# Fitting a nanobody to the small subunit of 3-isopropylmalate dehydratase

How does a binder grip a surface where charged groups, aromatic rings and exposed backbone lie side by side? Nonpolar patches need covering, yet polar groups that lose their water need new partners. This is the problem posed by the small subunit of 3-isopropylmalate dehydratase from *Acidithiobacillus ferrooxidans*.

Target sequence: MEAFTVVEAVVAPLDRPNVDTDAIIPKQFLKTIERKGLGKHLFDAWRYLERDGKQVNNPDFVLNQPAYAGAQILLARENFGCGSSREHAPWALADYGFRAVIAPSFADIFANNCVQNGILLVRLPMDVVDHLFHEVAANPGYRLRIDLPAQEVQTMGDSRYAFPMDAGHKHKLMHGLDDIQLTLQRDNAIRVYEARRRQTAPWLFRD

Starting nanobody: DVQLQASGGGSVQAGGSLRLSCVASQNIFSGNTAGWYRQVPGSQRERVALIGRSYISYAGSVEGRFTISRDNAKNSIYLQMNNLKPEDSAVYYCRAYAFFLYWGQGTQVTVSS

Predicted complex (target, then binder):
């Protein structure tokens, strides 16, 4: 998965608390084991309307607005990712193109799943999040700079907001590592060591 | 469906005042960002004023003359416009920002010199 260091991107505002995993990715899409293509189902129930038996974009939904095209940062209210645990929720967010979610709070299980999938969750105080919603509304196409090494969000007006981060989660995100890739890195180091030993001590590797 | 009903437009002489109202059919202003925009034919809509949970902002051209307010009990936002100038003439729109973005129908404001 892609390493997270600095992301500067358009912010899409989802001004609603208690956005649950059913809203993020409806349960009819949970049978797939593939991550690619899930992004087209992100927020499916809000993103699409049915007209004359055909699925069409809901022009009132925030993600269908041209001002937020290419957004990589989602701005949400409290308790984002609540409800049942769903690995497909971070998969849908990532496949759509989001790199980070900013909110006052997140459900714990959702937060753990996001780290494994390279999605940075930025927790900021409620009044700061409210201010950011105001800035996004005032300036369509508003961008933020998220600096994970520094653990800061920078606004276009040069305000800086520090955010907390677990050291282990920070390490995984900064290096683009999941548990499988960590295992492969150690396995490669073992192979390099064994190859070196075969050159210097070949009698240990007879047959 | 959510409907926004904007009213209070009209004609006024320069230096005069008008008060715009926007009533929502549902409770969508409480806790959300809402605001007023205006448009002159041939131009893009421009932000006039925004009200959030704890923040209010204005376009520089109207600051000190216009005041936005919200009455959550009436599902309404208001724009008090004082010391009006001919350049304030436009169609004024209200907007609610939730996870859906809603617009009201416009109300015409005409300021004569």
């Amino acid at each position: 998965m892609e390493a997270f260091t600095v992301v500067e991107a358009v912010v899409a505002p989802l001004d609603r608390p208690n956005v649950d995993t059913d809203a993020i990715i409806p349960k009819q899409f949970l049978k797939t084991i593939e991550r690619k293509g899930l992004g087209k189902h992100l927020f499916d129930a809000w993103r699409y309307l049915e007209r004359d038996g055909k699925q069409v974009n809901n022009p009132d939904f925030v993600l269908n607005q041209p001002a937020y095209a290419g957004a990589q940062i989602l701005l949400a209210r409290e308790n984002f990712g609540c409800g049942s645990s769903r690995e497909h929720a971070p998969w849908a967010l990532a496949d759509y193109g989001f790199r980070a979610v900013i909110a006052p709070s997140f459900a714990d299980i959702f937060a753990n799943n996001c780290v494994q999938n390279g999605i940075l969750l930025v927790r900021l105080p409620m009044d700061v999040v409210d201010h950011l919603f105001h800035e996004v509304a005032a300036n369509p196409g508003y961008r933020l700079r998220i600096d994970l090494p520094a653990q800061e969000v920078q606004t276009m007006g040069d305000s800086r907001y520090a955010f907390p981060m677990d050291a282990g989660h920070k390490h995984k995100l900064m290096h683009g590592l999941d548990d499988i890739q960590l295992t492969l890195q150690r396995d490669n180091a073992i192979r390099v060591y064994e190859a070196r030993r075969r050159q210097t001590a070949p009698w240990l590797f007879r047959d | 469906d959510v409907q926004l009903q904007a009213s209070g437009g009209g004609s006024v002489q320069a230096g005069g005042s008008l008060r715009l109202s926007c009533v929502a059919s549902q409770n969508i202003f409480s806790g959300n960002t809402a605001g007023w925009y205006r448009q002159v034919p041939g131009s893009q809509r421009e932000r006039v004023a925004l009200i959030g949970r704890s923040y209010i902002s204005y376009a520089g051209s109207v600051e000190g003359r216009f005041t936005i307010s919200r009455d959550n009990a009436k599902n309404s936002i208001y724009l008090q416009m004082n010391n009006l100038k001919p350049e304030d003439s436009a169609v004024y729109y209200c907007r609610a920002y939730a996870f859906f973005l809603y617009w009201g129908q416009g109300t015409q404001v005409t300021v004569s010199s």

All structures and binding effects here are computed rather than measured, and may be mistaken. Numbering runs sequentially along each chain, not by an antibody scheme. Each mutant is built on and compared with the template, the best design so far.

## The binding loops and the target's Asp15 and Trp46

What follows from changing serine 54 to asparagine and phenylalanine 99 to methionine? In CDR2, the serine hydrogen-bonds to target Asp130 through side chain and backbone; in CDR3, the phenylalanine rests on target Leu14, Arg16 and Trp46. The pair is predicted to improve binding and becomes the template. Asn54 keeps only the backbone bond, while Met99 leaves Leu14 and gains a backbone hydrogen bond with target Val62. A flexible methionine may let the loop settle, though neither substitution is tested alone.

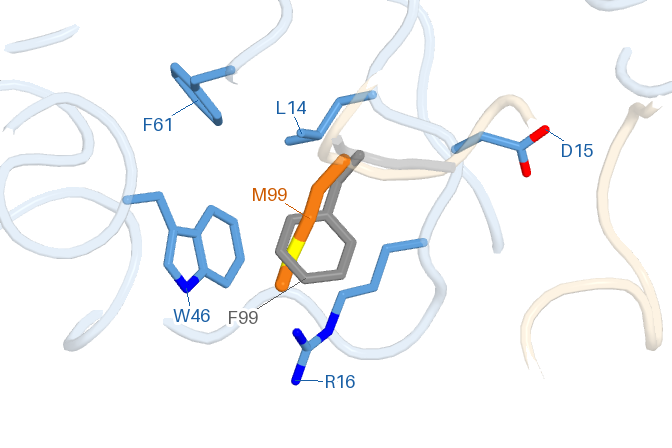
Phenylalanine 99 to methionine near target Leu14, Arg16, Trp46 and Phe61, with the old side chain gray, the new one orange and target residues blue. Here and below, any dashes link polar atoms that lie close in one sampled model; the discussion ignores those that don't recur across predictions.

Can threonine 33 go to arginine while alanine 98 goes to proline? The CDR1 threonine's backbone hydrogen-bonds to target Asp15, and the CDR3 alanine grazes target Pro13 and Asp15. This mutant is computed to be strongly unfavorable, and no reliable binding arrangement emerges. Arginine's bulk or proline's constrained backbone could be responsible.

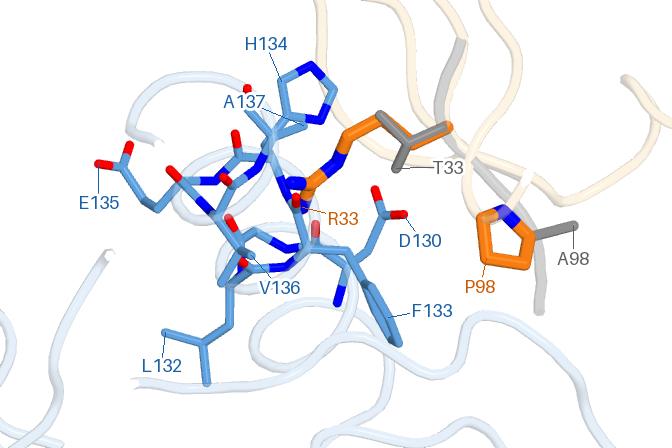
Threonine 33 to arginine and alanine 98 to proline, overlaid on the template's pose beside target residues Asp130 to Ala137.

What about threonine 33 to serine with phenylalanine 100 to isoleucine? The threonine meets target Asp15, while the CDR3 ring lies against target Trp46, Asn58, Asp60 and Phe61. Together they are expected to hurt badly, leaving the nanobody's placement uncertain. Branched isoleucine may be a poor replacement for a flat ring among aromatic neighbors, but the serine could also contribute.

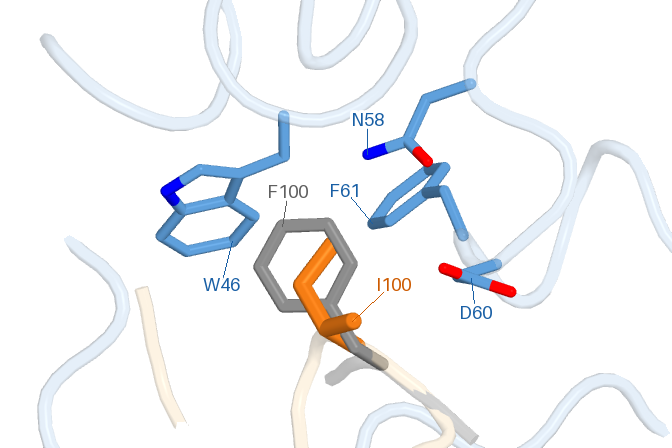
Phenylalanine 100 to isoleucine, with target Trp46, Asn58, Asp60 and Phe61.

How does CDR3 respond to tyrosine 97 to phenylalanine and alanine 98 to serine? The tyrosine sits against target Ala137 and hydrogen-bonds to its backbone; the alanine skims target Pro13 and Asp15. The combination is computed to be favorable and is carried forward. Phe97 stays on Ala137 without the hydrogen bond, and Ser98 lightly touches the target from Pro13 to Arg16. Serine may suit that partly polar loop, although the credit cannot be divided.

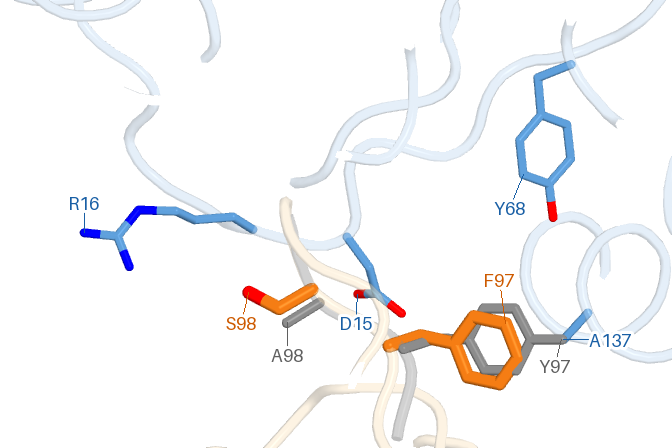
Tyrosine 97 to phenylalanine and alanine 98 to serine, with target Asp15, Arg16, Tyr68 and Ala137.

## CDR2 and the helix around Asp130

What does changing arginine 53 to tryptophan do? The arginine lies against target Asp130 and the like-charged Arg77, and forms a salt bridge with target Glu78. The substitution is predicted to impair binding severely. Tryptophan contacts target Met126 and keeps the backbone bond to Asp130, but the salt bridge disappears, as does binder Thr33's side-chain bond to Asp15. The charge pairing probably outweighs the nearby repulsion.

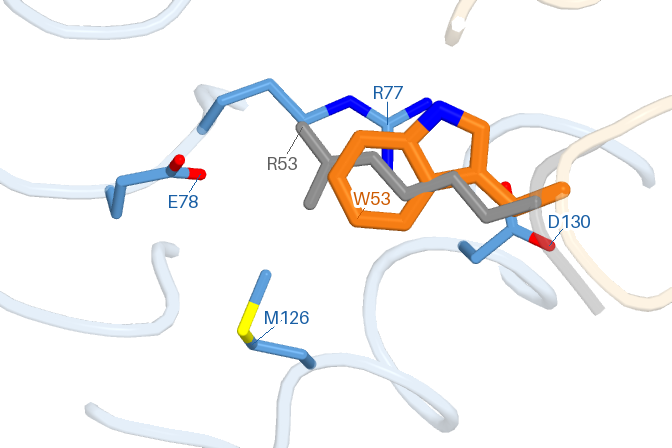
Arginine 53 to tryptophan, with target Arg77, Glu78, Met126 and Asp130.

Suppose leucine 50 goes to phenylalanine and phenylalanine 100 to valine: what then? The leucine covers target Ala137 and Ala138, and the ring occupies the patch around target Trp46 and Phe61. The pair is expected to hurt greatly, and the model finds no dependable pose. Crowding at the alanines and underfilling the aromatic patch are both plausible.

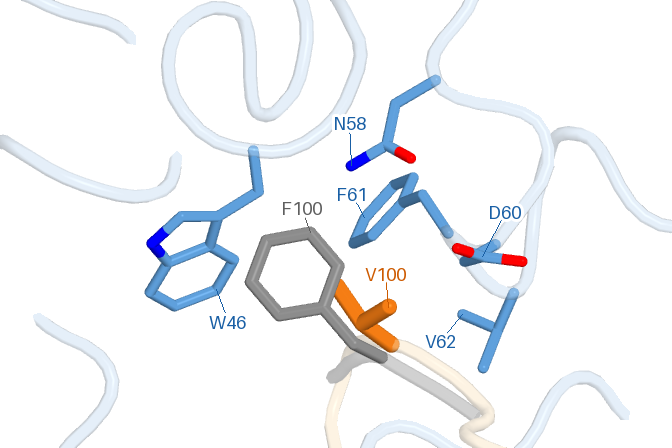
Phenylalanine 100 to valine, with target Trp46, Asn58, Asp60, Phe61 and Val62.

How does serine 57 to leucine fare? This CDR2 serine only brushes target His134 in the template. The change is computed to be very unfavorable. Leucine makes just glancing contact with His134 and Ala138 on the target, while binder Thr33 loses its hydrogen bonds to Asp15. The local contacts explain little; the larger side chain may shift the whole nanobody.

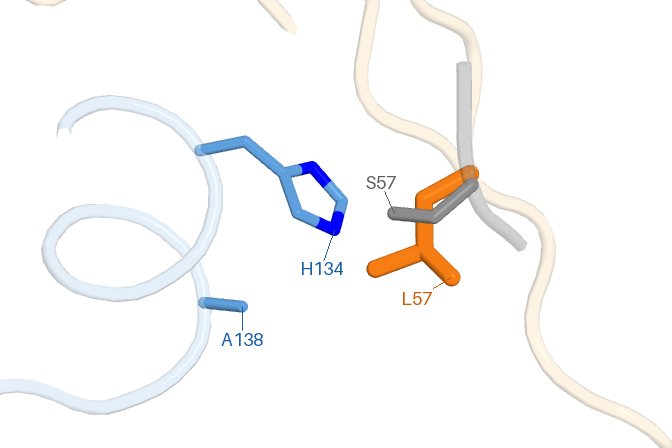
Serine 57 to leucine, with target His134 and Ala138.

What happens with arginine 53 to serine plus phenylalanine 97 to tyrosine? The arginine pairs with target Glu78, and the phenylalanine leans on target Ala137. A large impairment of binding is predicted. Tyr97 regains its bond to the Ala137 backbone, but Ser53 hardly reaches Asp130 and binder Thr33 lets go of Asp15. The restored bond apparently cannot offset these losses.

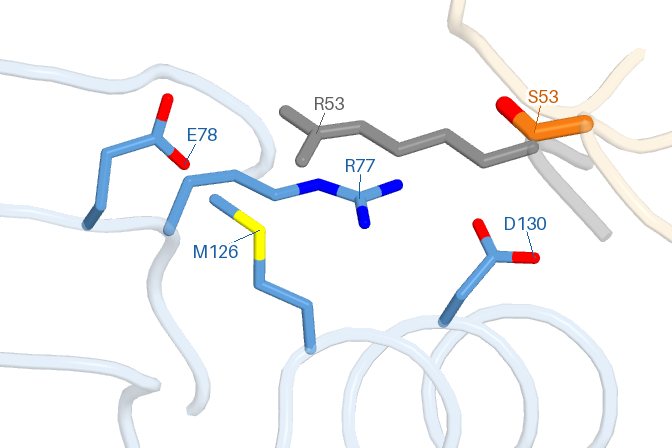
Arginine 53 to serine, with target Arg77, Glu78, Met126 and Asp130.

## The aromatic patch and the helix face

Would threonine 33 to serine, together with phenylalanine 100 to histidine, suit the site? Threonine now bonds to target Asp15 through side chain and backbone, and phenylalanine lies on target Trp46 and Phe61. The mutant is expected to hurt considerably, with no trustworthy pose. It keeps a hydroxyl and a ring, so threonine's methyl group or the larger, less polar ring may matter.

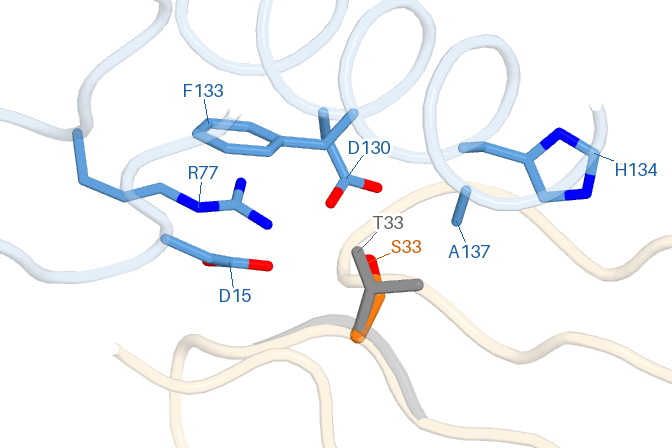
Threonine 33 to serine, overlaid on the template's pose near target Asp15, Arg77, Phe133 and His134.

And leucine 50 to histidine with phenylalanine 97 to isoleucine? Both original residues touch target Ala137, and the leucine also reaches Ala138. These substitutions are computed to be highly unfavorable. Both new side chains still meet Ala137, but His50 misses Ala138, and binder Tyr55 loses target His131. Polar histidine may cover the alanines poorly, though isoleucine could share the blame.

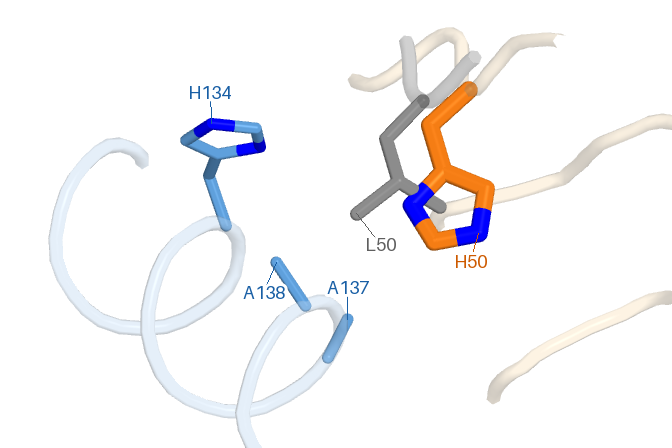
Leucine 50 to histidine, with target His134, Ala137 and Ala138.

What does arginine 53 to serine do alone? It removes the side chain that spans target Arg77, Glu78 and Asp130. Binding is predicted to be sharply impaired. Serine scarcely touches Asp130, and binder Thr33 again loses Asp15. This substitution is therefore enough without the tyrosine at 97. Since large and small neutral replacements both fare poorly, arginine's charge and reach probably matter.

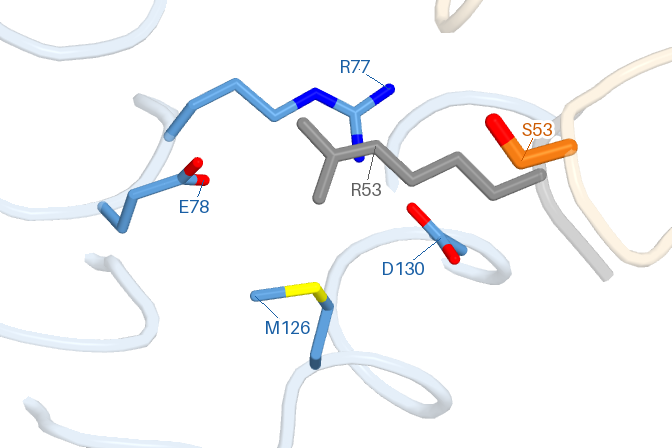
Arginine 53 to serine on its own, with target Arg77, Glu78, Met126 and Asp130.

How do threonine 33 to proline and phenylalanine 100 to leucine compare with the template? The threonine bonds to target Asp15, and the ring contacts target Trp46, Asn58, Asp60 and Phe61. They are expected to hurt a great deal, and no convincing complex forms in the model. Proline lacks both a hydroxyl and a backbone NH, and leucine lacks a flat face; either loss might suffice.

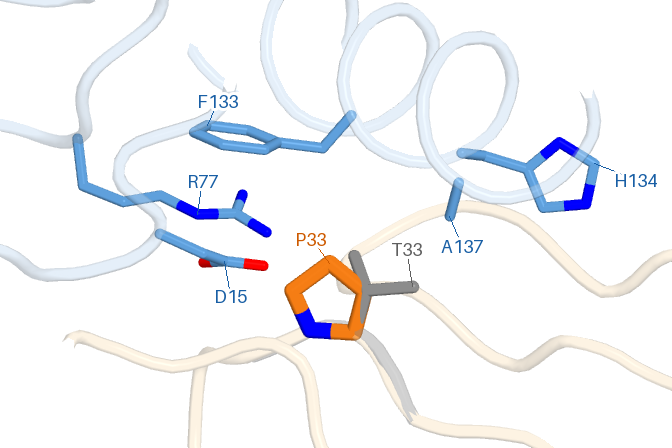
Threonine 33 to proline, overlaid on the template's pose near target Asp15, Arg77, Phe133 and His134.

## Where CDR3 and CDR1 meet the target's loops

What comes of serine 98 to histidine? The serine makes light contact along the target's Pro13 to Arg16. This is computed to be unfavorable, though less so than the earlier setbacks. Histidine presses against Arg16 alone, suggesting that a small residue follows this stretch more closely.

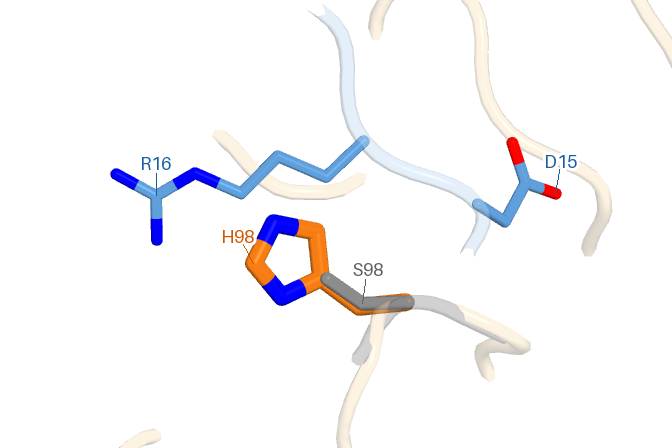
Serine 98 to histidine, with target Asp15 and Arg16.

What if phenylalanine 100 goes to tyrosine? Its ring sits among target Trp46, Asn58, Asp60 and Phe61. The substitution is expected to help, giving a new template. Tyrosine gives up Asn58 but keeps the other contacts and hydrogen-bonds to the backbone of Trp46. The gain likely comes from adding a polar partner while preserving the ring.

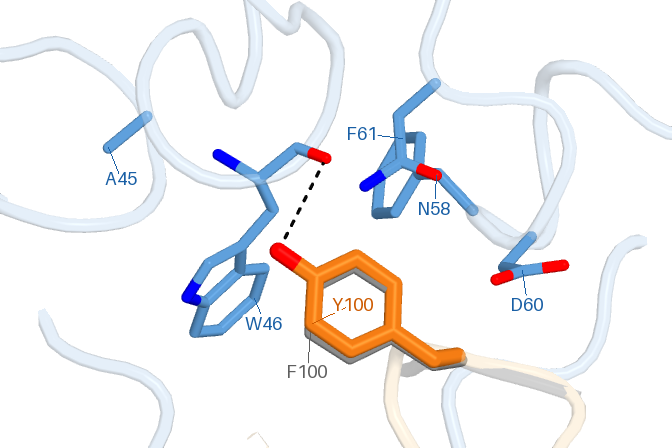
Phenylalanine 100 to tyrosine, with target Ala45, Trp46, Asn58, Asp60 and Phe61.

How does CDR1 take asparagine 32 to serine and threonine 33 to leucine? The asparagine grazes target Asp15 and Arg77, and the threonine now hydrogen-bonds to both. The pair is predicted to impair binding heavily, and its pose is unresolved. Leucine's side chain cannot make those bonds, a likely cause, although the serine is not tested separately.

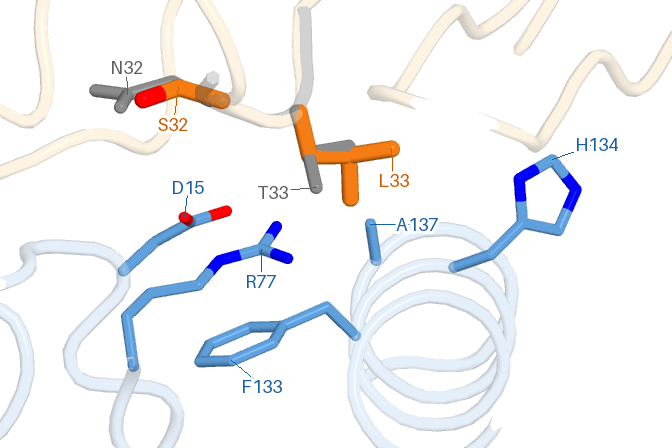
Asparagine 32 to serine and threonine 33 to leucine, overlaid on the template's pose near target Asp15, Arg77, Phe133 and His134.

## What the target asks of a binder

The best design carries Asn54, Phe97, Ser98, Met99 and Tyr100. It has a confidently modelled interface and is predicted to bind far better than the starting nanobody.

Its sequence: DVQLQASGGGSVQAGGSLRLSCVASQNIFSGNTAGWYRQVPGSQRERVALIGRNYISYAGSVEGRFTISRDNAKNSIYLQMNNLKPEDSAVYYCRAFSMYLYWGQGTQVTVSS

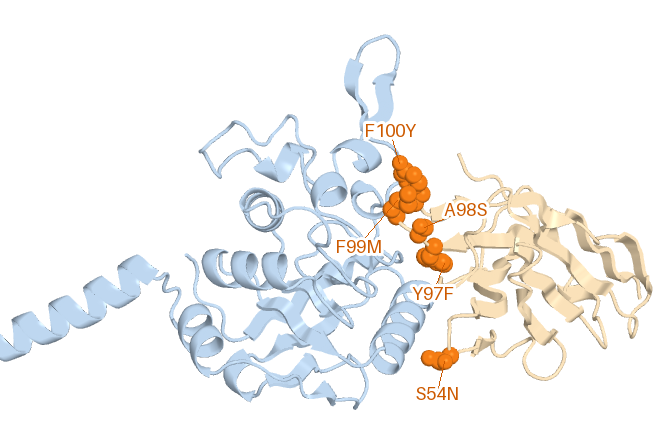
The whole final complex, with the target pale blue, the binder pale orange and side chains that differ from the start as orange spheres.

The predictions favor tyrosine at binder position 100, covering target Trp46 and Phe61 while bonding to the backbone, and arginine at 53, pairing with target Glu78. They also favor keeping Thr33 against target Asp15 and Arg77, although it is never changed alone.

Along the target helix, the favored design puts nonpolar Leu50 and Phe97 on Ala137, with Tyr55 and a small, polar Ser57 at His134. Backbone hydrogen bonds tie binder positions 53 and 54 to target Asp130, and Ser98, Met99 and Leu101 to target Asp15, Val62 and Asp60 respectively.

The predictions argue against a neutral residue at 53 and added bulk at 57 or 98. On the weaker evidence of paired substitutions, they also discourage replacing Thr33 or Leu50, or putting an aliphatic residue or histidine at 100.